# Fitting two helices to a strand-and-loop surface

A β-strand offers a binder an awkward mixture: nonpolar side chains that favor burial, beside backbone groups that need hydrogen bonds if water is displaced. A helix, whose own backbone is largely satisfied, must meet both demands with side chains. Our site combines strands with a nearby loop on an alphaproteobacterial nucleotidyl transferase of the AbiEii/AbiGii toxin family, possibly one domain of the full protein.

Target: MIPSQNIVEWSQTAPWAEQRQVEQDLIISRALVETFGDPLLASELRFRGGTALNKLHFPEPLRHSEDIDLVRTSAGAIGPILDRLRELLEPFLGPARFEQSKVAPKIRFLVPAEDGGEHPIRLKLEINTRERTAYDPVVMAPFAVENPWFSGASTIPTFSNDAGGALGEDARCESEIGD

Starting minibinder, 71 residues: QKEEEIERFIRNLERLIRRLANILKRAERSPSSHGDDPDSYKRRIKHLKEAIEAARKQLRQFEEELRELEQ

This is the structural model for those sequences.
Amino acid sequence: MIPSQNIVEWSQTAPWAEQRQVEQDLIISRALVETFGDPLLASELRFRGGTALNKLHFPEPLRHSEDIDLVRTSAGAIGPILDRLRELLEPFLGPARFEQSKVAPKIRFLVPAEDGGEHPIRLKLEINTRERTAYDPVVMAPFAVENPWFSGASTIPTFSNDAGGALGEDARCESEIGD
Amino acid sequence: QKEEEIERFIRNLERLIRRLANILKRAERSPSSHGDDPDSYKRRIKHLKEAIEAARKQLRQFEEELRELEQ
């Protein structure tokens, strides 16, 4: 559980209207640094989707997001990827819940919120194993978290904007798709 | 309109570079503050330096685009 003063400090970077949104944004941000700081995960995964767009391309994010959307760029068993994600994320997110799928396995976390409310903060990581963007150029996007709870940085592999990087395959500038 | 968007990206990258530099400075001053073994410390420093270089590369690219538009 993140101390409330650290969430308030993060609001200077992610000024969402509700403290729960700021808390979730900080959790997502740490999860990104931890995930892409790992050599296995950085080689096997690419970050894309609405959250990638907001975190990597718009420093003033347009919409709040709850999901981390990932693409597996190689073939092979997904188990080692999921195991490594669990090892890295469970220490600060609590128990992972896996949803098996041949196309898009998912990992879910329910994190007790700092305000002690009945509804936990939800985080989902989804790994698409069938996306055909393997030929798109990879861009190494710099990303940083500076907070008393967690400080770190990574270069996050994503796809180029021209090839539908953070916005997906058929996205153009009108992405439109919120959250 | 396009020039304004590029100028905004430049300002944001400059801000990011300052943040990364601050994080790197703290990490170098306190190698053991993260409870890390020497290999974890080296990886953290490496990742910070890589992020700074990536941000500087993007900054240079946007600065070039801005100059081309002003011609």
């Amino acid at each position: 559980m993140i101390p409330s003063q650290n969430i308030v400090e993060w609001s200077q970077t992610a000024p969402w209207a509700e403290q729960r949104q700021v808390e979730q944004d900080l959790i997502i941000s740490r999860a990104l640094v931890e995930t892409f700081g790992d050599p296995l995960l950085a080689s096997e995964l690419r970050f894309r989707g609405g959250t990638a767009l907001n975190k990597l391309h718009f420093p003033e994010p347009l919409r709040h997001s709850e999901d981390i959307d990932l693409v597996r760029t190689s073939a092979g068993a997904i188990g080692p990827i999921l195991d490594r994600l669990r090892e890295l994320l469970e220490p600060f997110l609590g128990p992972a819940r896996f949803e098996q799928s041949k196309v898009a396995p998912k990992i879910r976390f329910l994190v007790p919120a700092e305000d002690g409310g009945e509804h936990p903060i939800r985080l989902k990581l989804e790994i698409n194993t069938r996306e055909r963007t393997a030929y798109d150029p990879v861009v190494m996007a710099p990303f940083a978290v500076e907070n008393p709870w967690f400080s770190g940085a990574s270069t996050i592999p994503t796809f180029s904007n021209d090839a539908g990087g953070a916005l997906g395959e058929d996205a153009r500038c009108e992405s439109e798709i919120g959250d | 309109q396009k020039e304004e968007e590029i100028e905004r990206f430049i300002r944001n990258l400059e801000r990011l570079i300052r943040r990364l530099a601050n994080i790197l400075k703290r990490a170098e001053r306190s190698p053991s503050s993260h409870g890390d073994d020497p290999d974890s410390y080296k990886r953290r420093i490496k990742h910070l330096k890589e992020a700074i270089e990536a941000a500087r590369k993007q900054l240079r690219q946007f600065e070039e685009e801005l100059r081309e538009l002003e011609q």

Every structure here, and every verdict on whether binding rises, falls or holds, comes from computation rather than measurement. Each step mutates the best design so far, called the parent.

## The strand face and neighboring loop

Step 1 is R8Q/A51V. Binder R8, in helix 1, grazes target E60, while A51, in helix 2, rests on target P142. This form is predicted to perform better than the starting design and becomes the parent. Q8 lies against target P59, and V51 reaches P142, A153, S154 and T155. Elsewhere, binder I23 gains target G152 and A54 loosens from P142. Valine plausibly fills space that alanine leaves empty, though either mutation could be responsible.

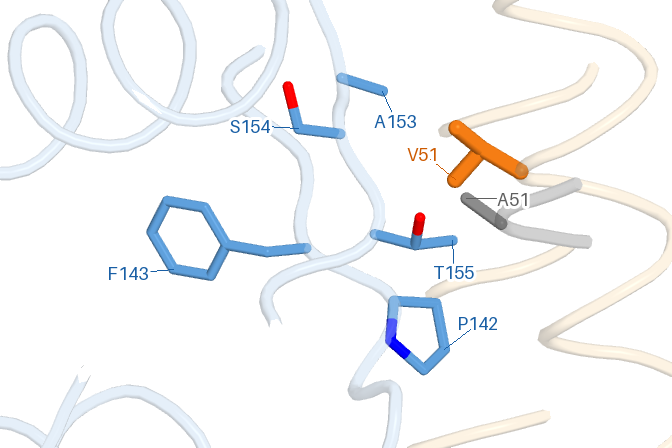
A51V near target P142 and A153–T155, with the old side chain gray, the new one orange and target residues blue. The close-ups each come from a single predicted structure, whose polar contacts are dashed; the text follows the consensus of the predictions, so the two can differ.

Step 2 is F9P/L16H/A55L. Binder F9 touches target H57, L16 covers P142 and A144, and A55 meets P142. With these mutations, predicted binding drops sharply, and the parent stays. No reliable bound arrangement emerges, so new contacts cannot be read. Proline may disrupt helix 1, histidine brings polarity to a nonpolar patch, and leucine may crowd P142.

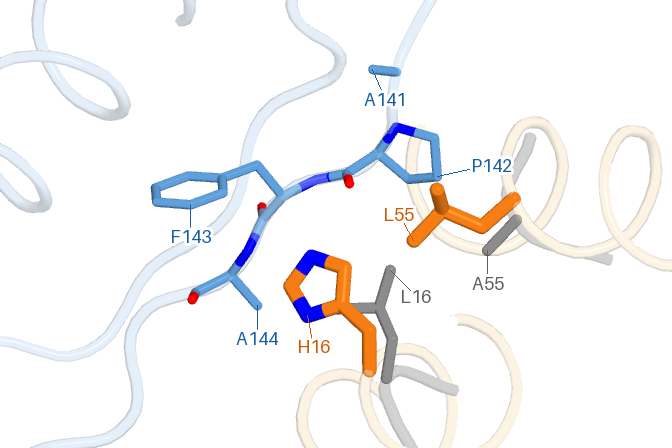
L16H and A55L overlaid on the parent's pose, beside target A141–A144.

Step 3 is R44N/V51Y, both in helix 2. Binder R44 hydrogen-bonds to the backbone of target S151, and V51 sits between P142 and A153–T155. The pair is predicted to leave a much poorer binder and is discarded. The docking is uncertain, but asparagine may fall short of S151, and tyrosine may overfill a space that accommodates valine.

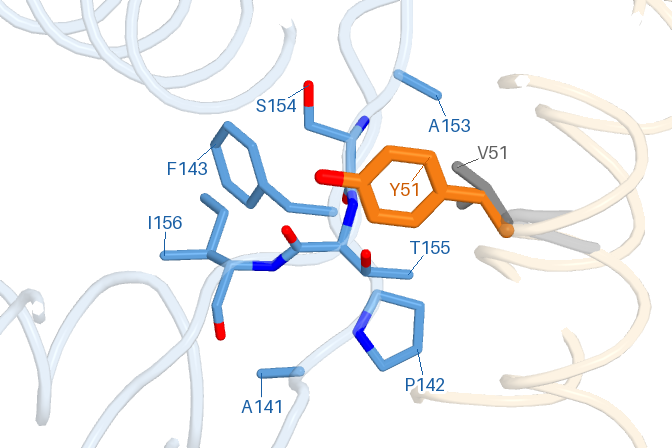
V51Y overlaid on the parent's pose, near target P142 and A153–T155.

Step 4 is Q8M/R44Y, replacing the binder's contact with target P59 and, again, its bond to S151. The modelled complex shows severely impaired binding, so neither is kept. Its geometry is unresolved. Both replacements of R44 accompany losses, suggesting that its long, flexible hydrogen-bond donor matters, although neither is tested alone.

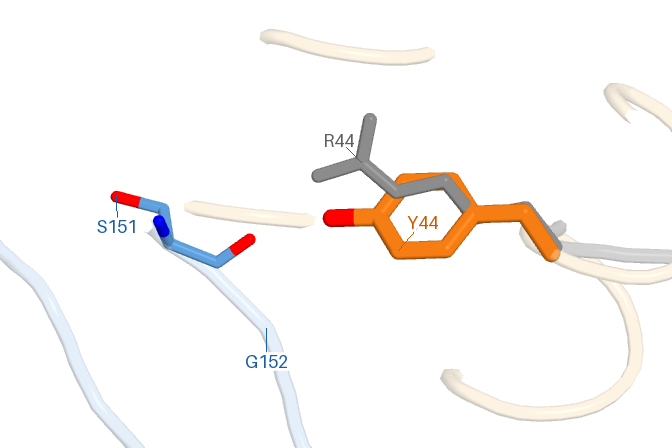
R44Y overlaid on the parent's pose, beside target S151 and G152.

## Along both helices

Step 5 is L16M/I23T, in helix 1. Binder L16 lies over target P142 and A144, and I23 against E146 and G152. This form is expected to perform far worse than the parent and is dropped. It finds no dependable placement. Threonine offers less nonpolar surface than isoleucine, and flexible methionine may cost more to hold still than leucine.

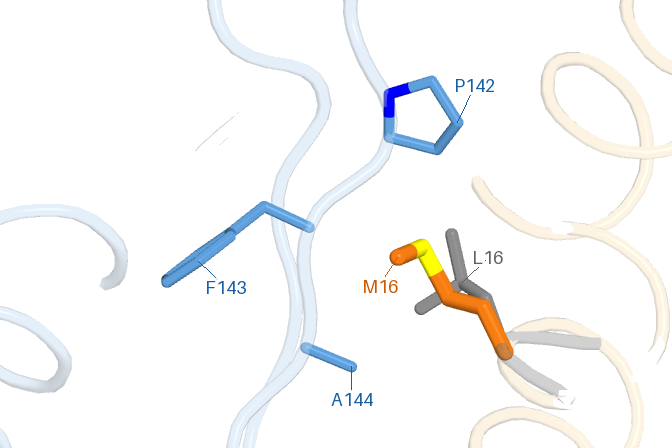
L16M overlaid on the parent's pose, beside target P142–A144.

Step 6 is E5R/A55R. Binder E5, early in helix 1, has no lasting target contact, whereas A55 touches P142. Applying the pair sends predicted binding steeply down, and the parent stands. The model cannot place this variant with confidence. Like leucine earlier, arginine may be too large for position 55, though the evidence again comes from combined mutations.

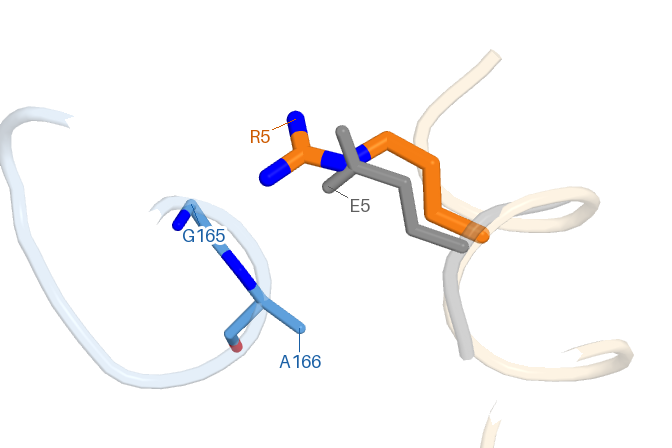
E5R overlaid on the parent's pose, near target G165 and A166.

Step 7 is L48F, at a helix 2 leucine that leans on target A153. It is predicted to make a far poorer binder and is not retained. With no trustworthy pose, we can only infer that the rigid ring fits badly against the strand or between the binder's helices.

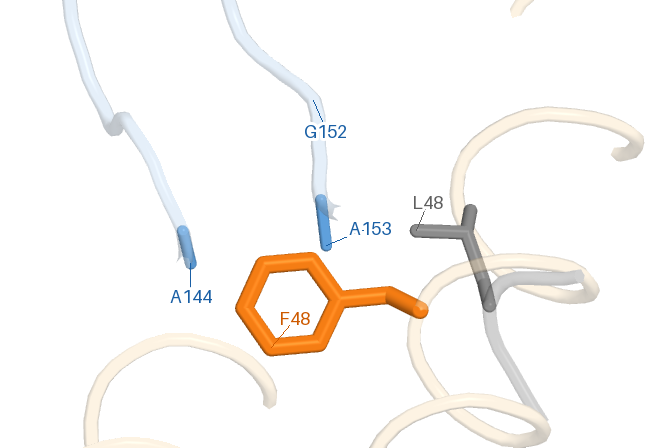
L48F with target A144, G152 and A153.

Step 8 is F9Y/L16V. Binder F9 contacts target H57, and L16 contacts P142 and A144. Following these mutations, computed binding is greatly impaired, and the parent is unchanged. The binder's position becomes uncertain, leaving us unable to separate the added hydroxyl at 9 from the shorter side chain at 16.

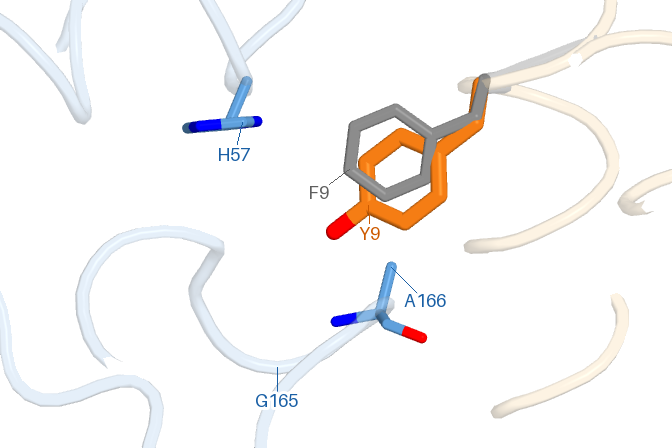
F9Y overlaid on the parent's pose, near target H57, G165 and A166.

## Around target P142

Step 9 is Q58T, at a helix 2 glutamine that only brushes target P142. This form is predicted to perform far worse and is set aside. No convincing complex results, and so faint a contact does not explain the loss. Threonine's β-branch may sit poorly in this part of the helix.

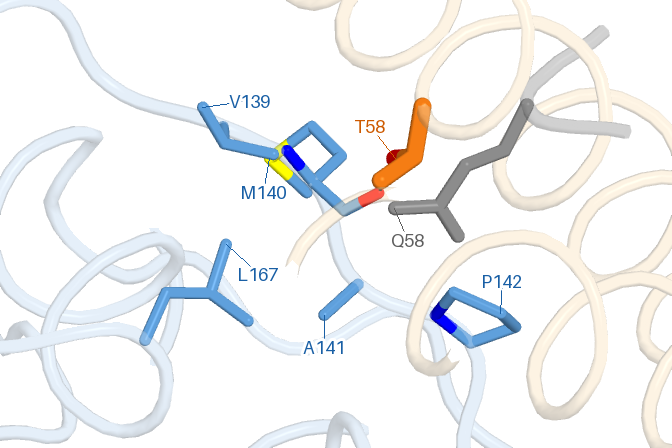
Q58T beside target M140–P142.

Step 10 is A54V, one turn earlier, where the binder's alanine skims target P142 and T155. With this mutation, predicted binding rises greatly, giving a new parent. V54 now sits firmly against P142. The effect belongs to this single mutation, and the likely reason is that two extra methyl groups close a gap beside the proline ring.

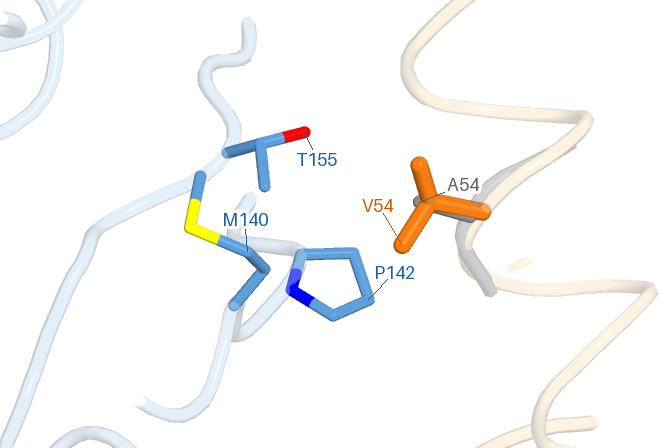
A54V with target M140, P142 and T155.

Step 11 is E5R/L16V. In the current parent, binder E5 grazes target A166, and L16 spans P142, F143 and A144. The pair is predicted to make a better binder and is carried forward. R5 rests against target F58, while V16 retains only P142. Binder Q8, F9 and R11 gain loop contacts with F58, H57 and P59 respectively, as I23 loses G152, V51 loses A153 and Q58 loses its nonpolar contact with P142.

The binder appears to shift toward the loop. Both mutations featured in earlier losses, so their companions then, or the absence of V54, may explain the difference.

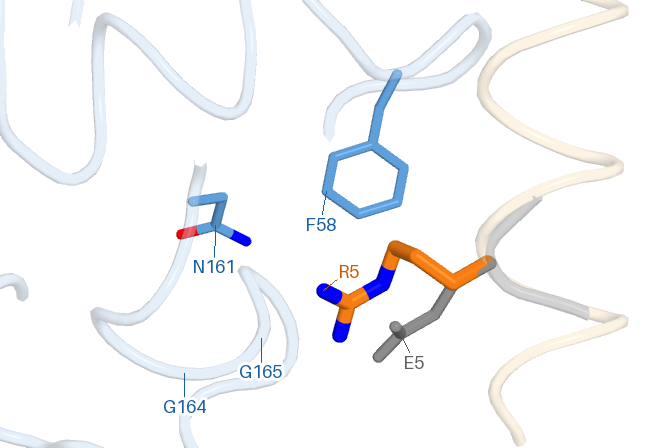
E5R near target F58 and N161, with the old binder overlaid on the new pose.

Step 12 is S32E/Q58S. Binder S32 lies in a loop without steady target contact, and Q58 now hydrogen-bonds to the backbone of target M140. The modelled complex shows essentially unchanged binding, so the parent stays. E32 remains unengaged, and S58 just brushes M140 and P142. The hydrogen bond seems dispensable here. Unbranched serine may fit where threonine did not, though the parent differs too.

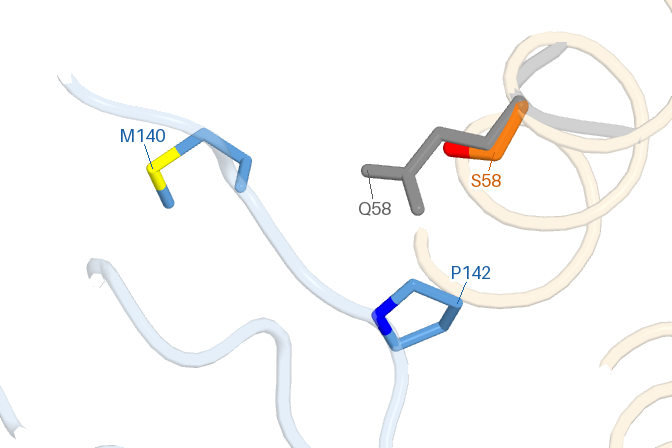
Q58S near target M140 and P142, with the old binder overlaid on the new pose.

## Helix 1 between strand and loop

Step 13 is L13W, at a binder leucine in marginal contact with target P142. This form is expected to perform far worse than the parent and is abandoned. Its placement is unreliable, but the bulky indole may not fit between strand and loop.

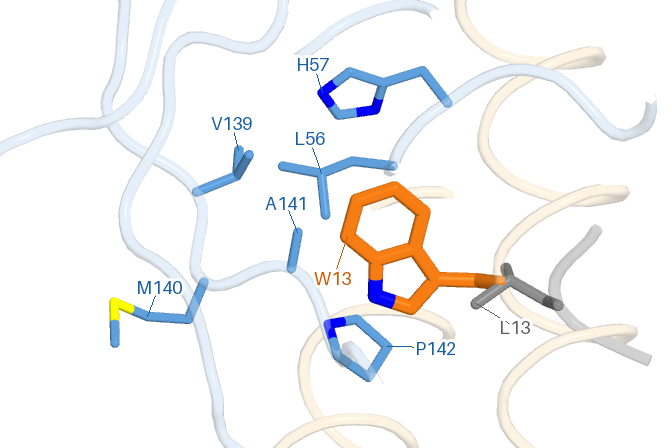
L13W with target L56, H57 and V139–P142.

Step 14 is Q8N/L20F. Binder Q8 lies along target F58 and P59, and L20 rests on A144. With both applied, predicted binding falls a long way, and neither is adopted. No clear binding mode remains. Asparagine may lack the reach for the loop, or phenylalanine may crowd the strand.

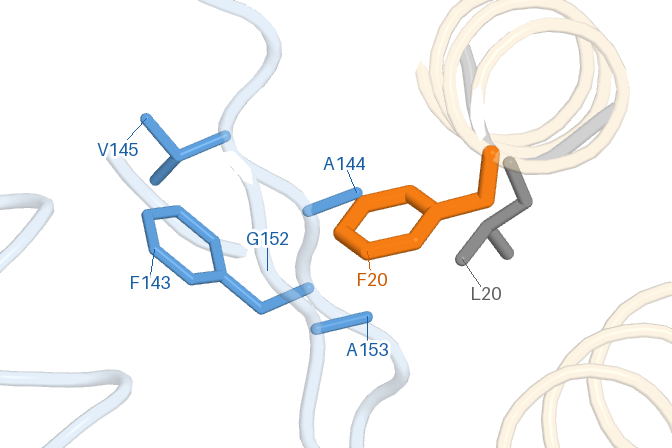
L20F overlaid on the parent's pose, near target F143–V145, G152 and A153.

Step 15 is F9R/N12Y/L13H. Binder F9 touches target H57 and F58, and L13 grazes P142. N12 hydrogen-bonds to the target's L56 backbone and contacts H57, F58 and P59. The trio is predicted to make a better binder and becomes the parent. R9 keeps H57 and hydrogen-bonds to target N161. Y12 lies against L56, H57 and F58 and hydrogen-bonds to the backbones of K55 and P142. H13 still only grazes P142, and R5 loses F58. Tyrosine's bridge between two target segments is an attractive explanation, but no variant isolates it.

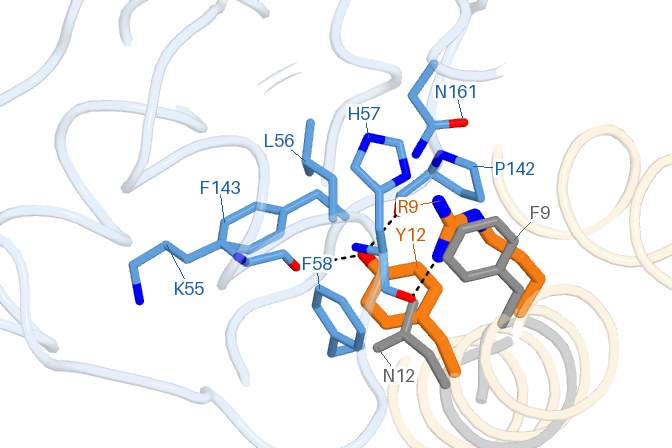
N12Y and F9R with target K55–F58, P142 and N161.

## The whole interface

The best design overall carries E5R/R8Q/F9R/N12Y/L13H/L16V/A51V/A54V. It is predicted to bind far better than the starting design, with a confidently modelled interface.

Final binder: QKEERIEQRIRYHERVIRRLANILKRAERSPSSHGDDPDSYKRRIKHLKEVIEVARKQLRQFEEELRELEQ

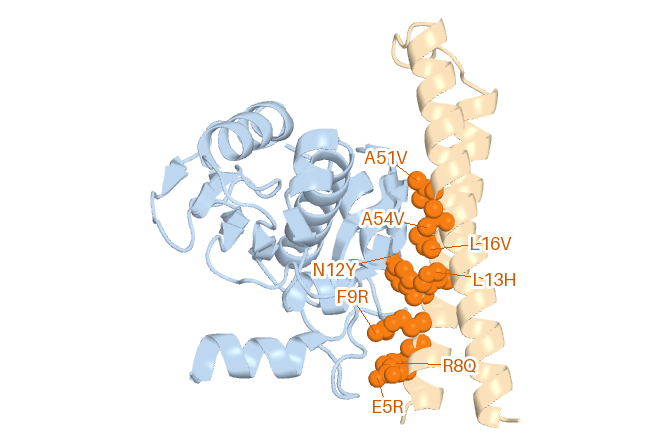
The final complex, with the target pale blue, the binder pale orange and side chains that differ from the start as orange spheres.

The predictions favor compact nonpolar side chains over the target strands at P142–A144 and S154–T155, supplied by binder V16, L20, V51, V54 and A55. The clearest single gain is valine at 54.

Around this patch, they favor side chains with reach and hydrogen-bonding groups. Binder Q8, R11, Y12 and R15 line the target's H57–P59 loop, with Y12 also bonding to two backbone segments and R9 reaching N161. Binder R44 and H47 bond to the backbones of target S151 and A153, while N22 and a salt bridge from R26 engage E146 beside I23.

The predictions most directly disfavor tryptophan at binder position 13, phenylalanine at 48 and threonine at 58. Combined mutations also caution against aromatics at 20 and 51, larger residues at 55, proline within helix 1 and replacing R44.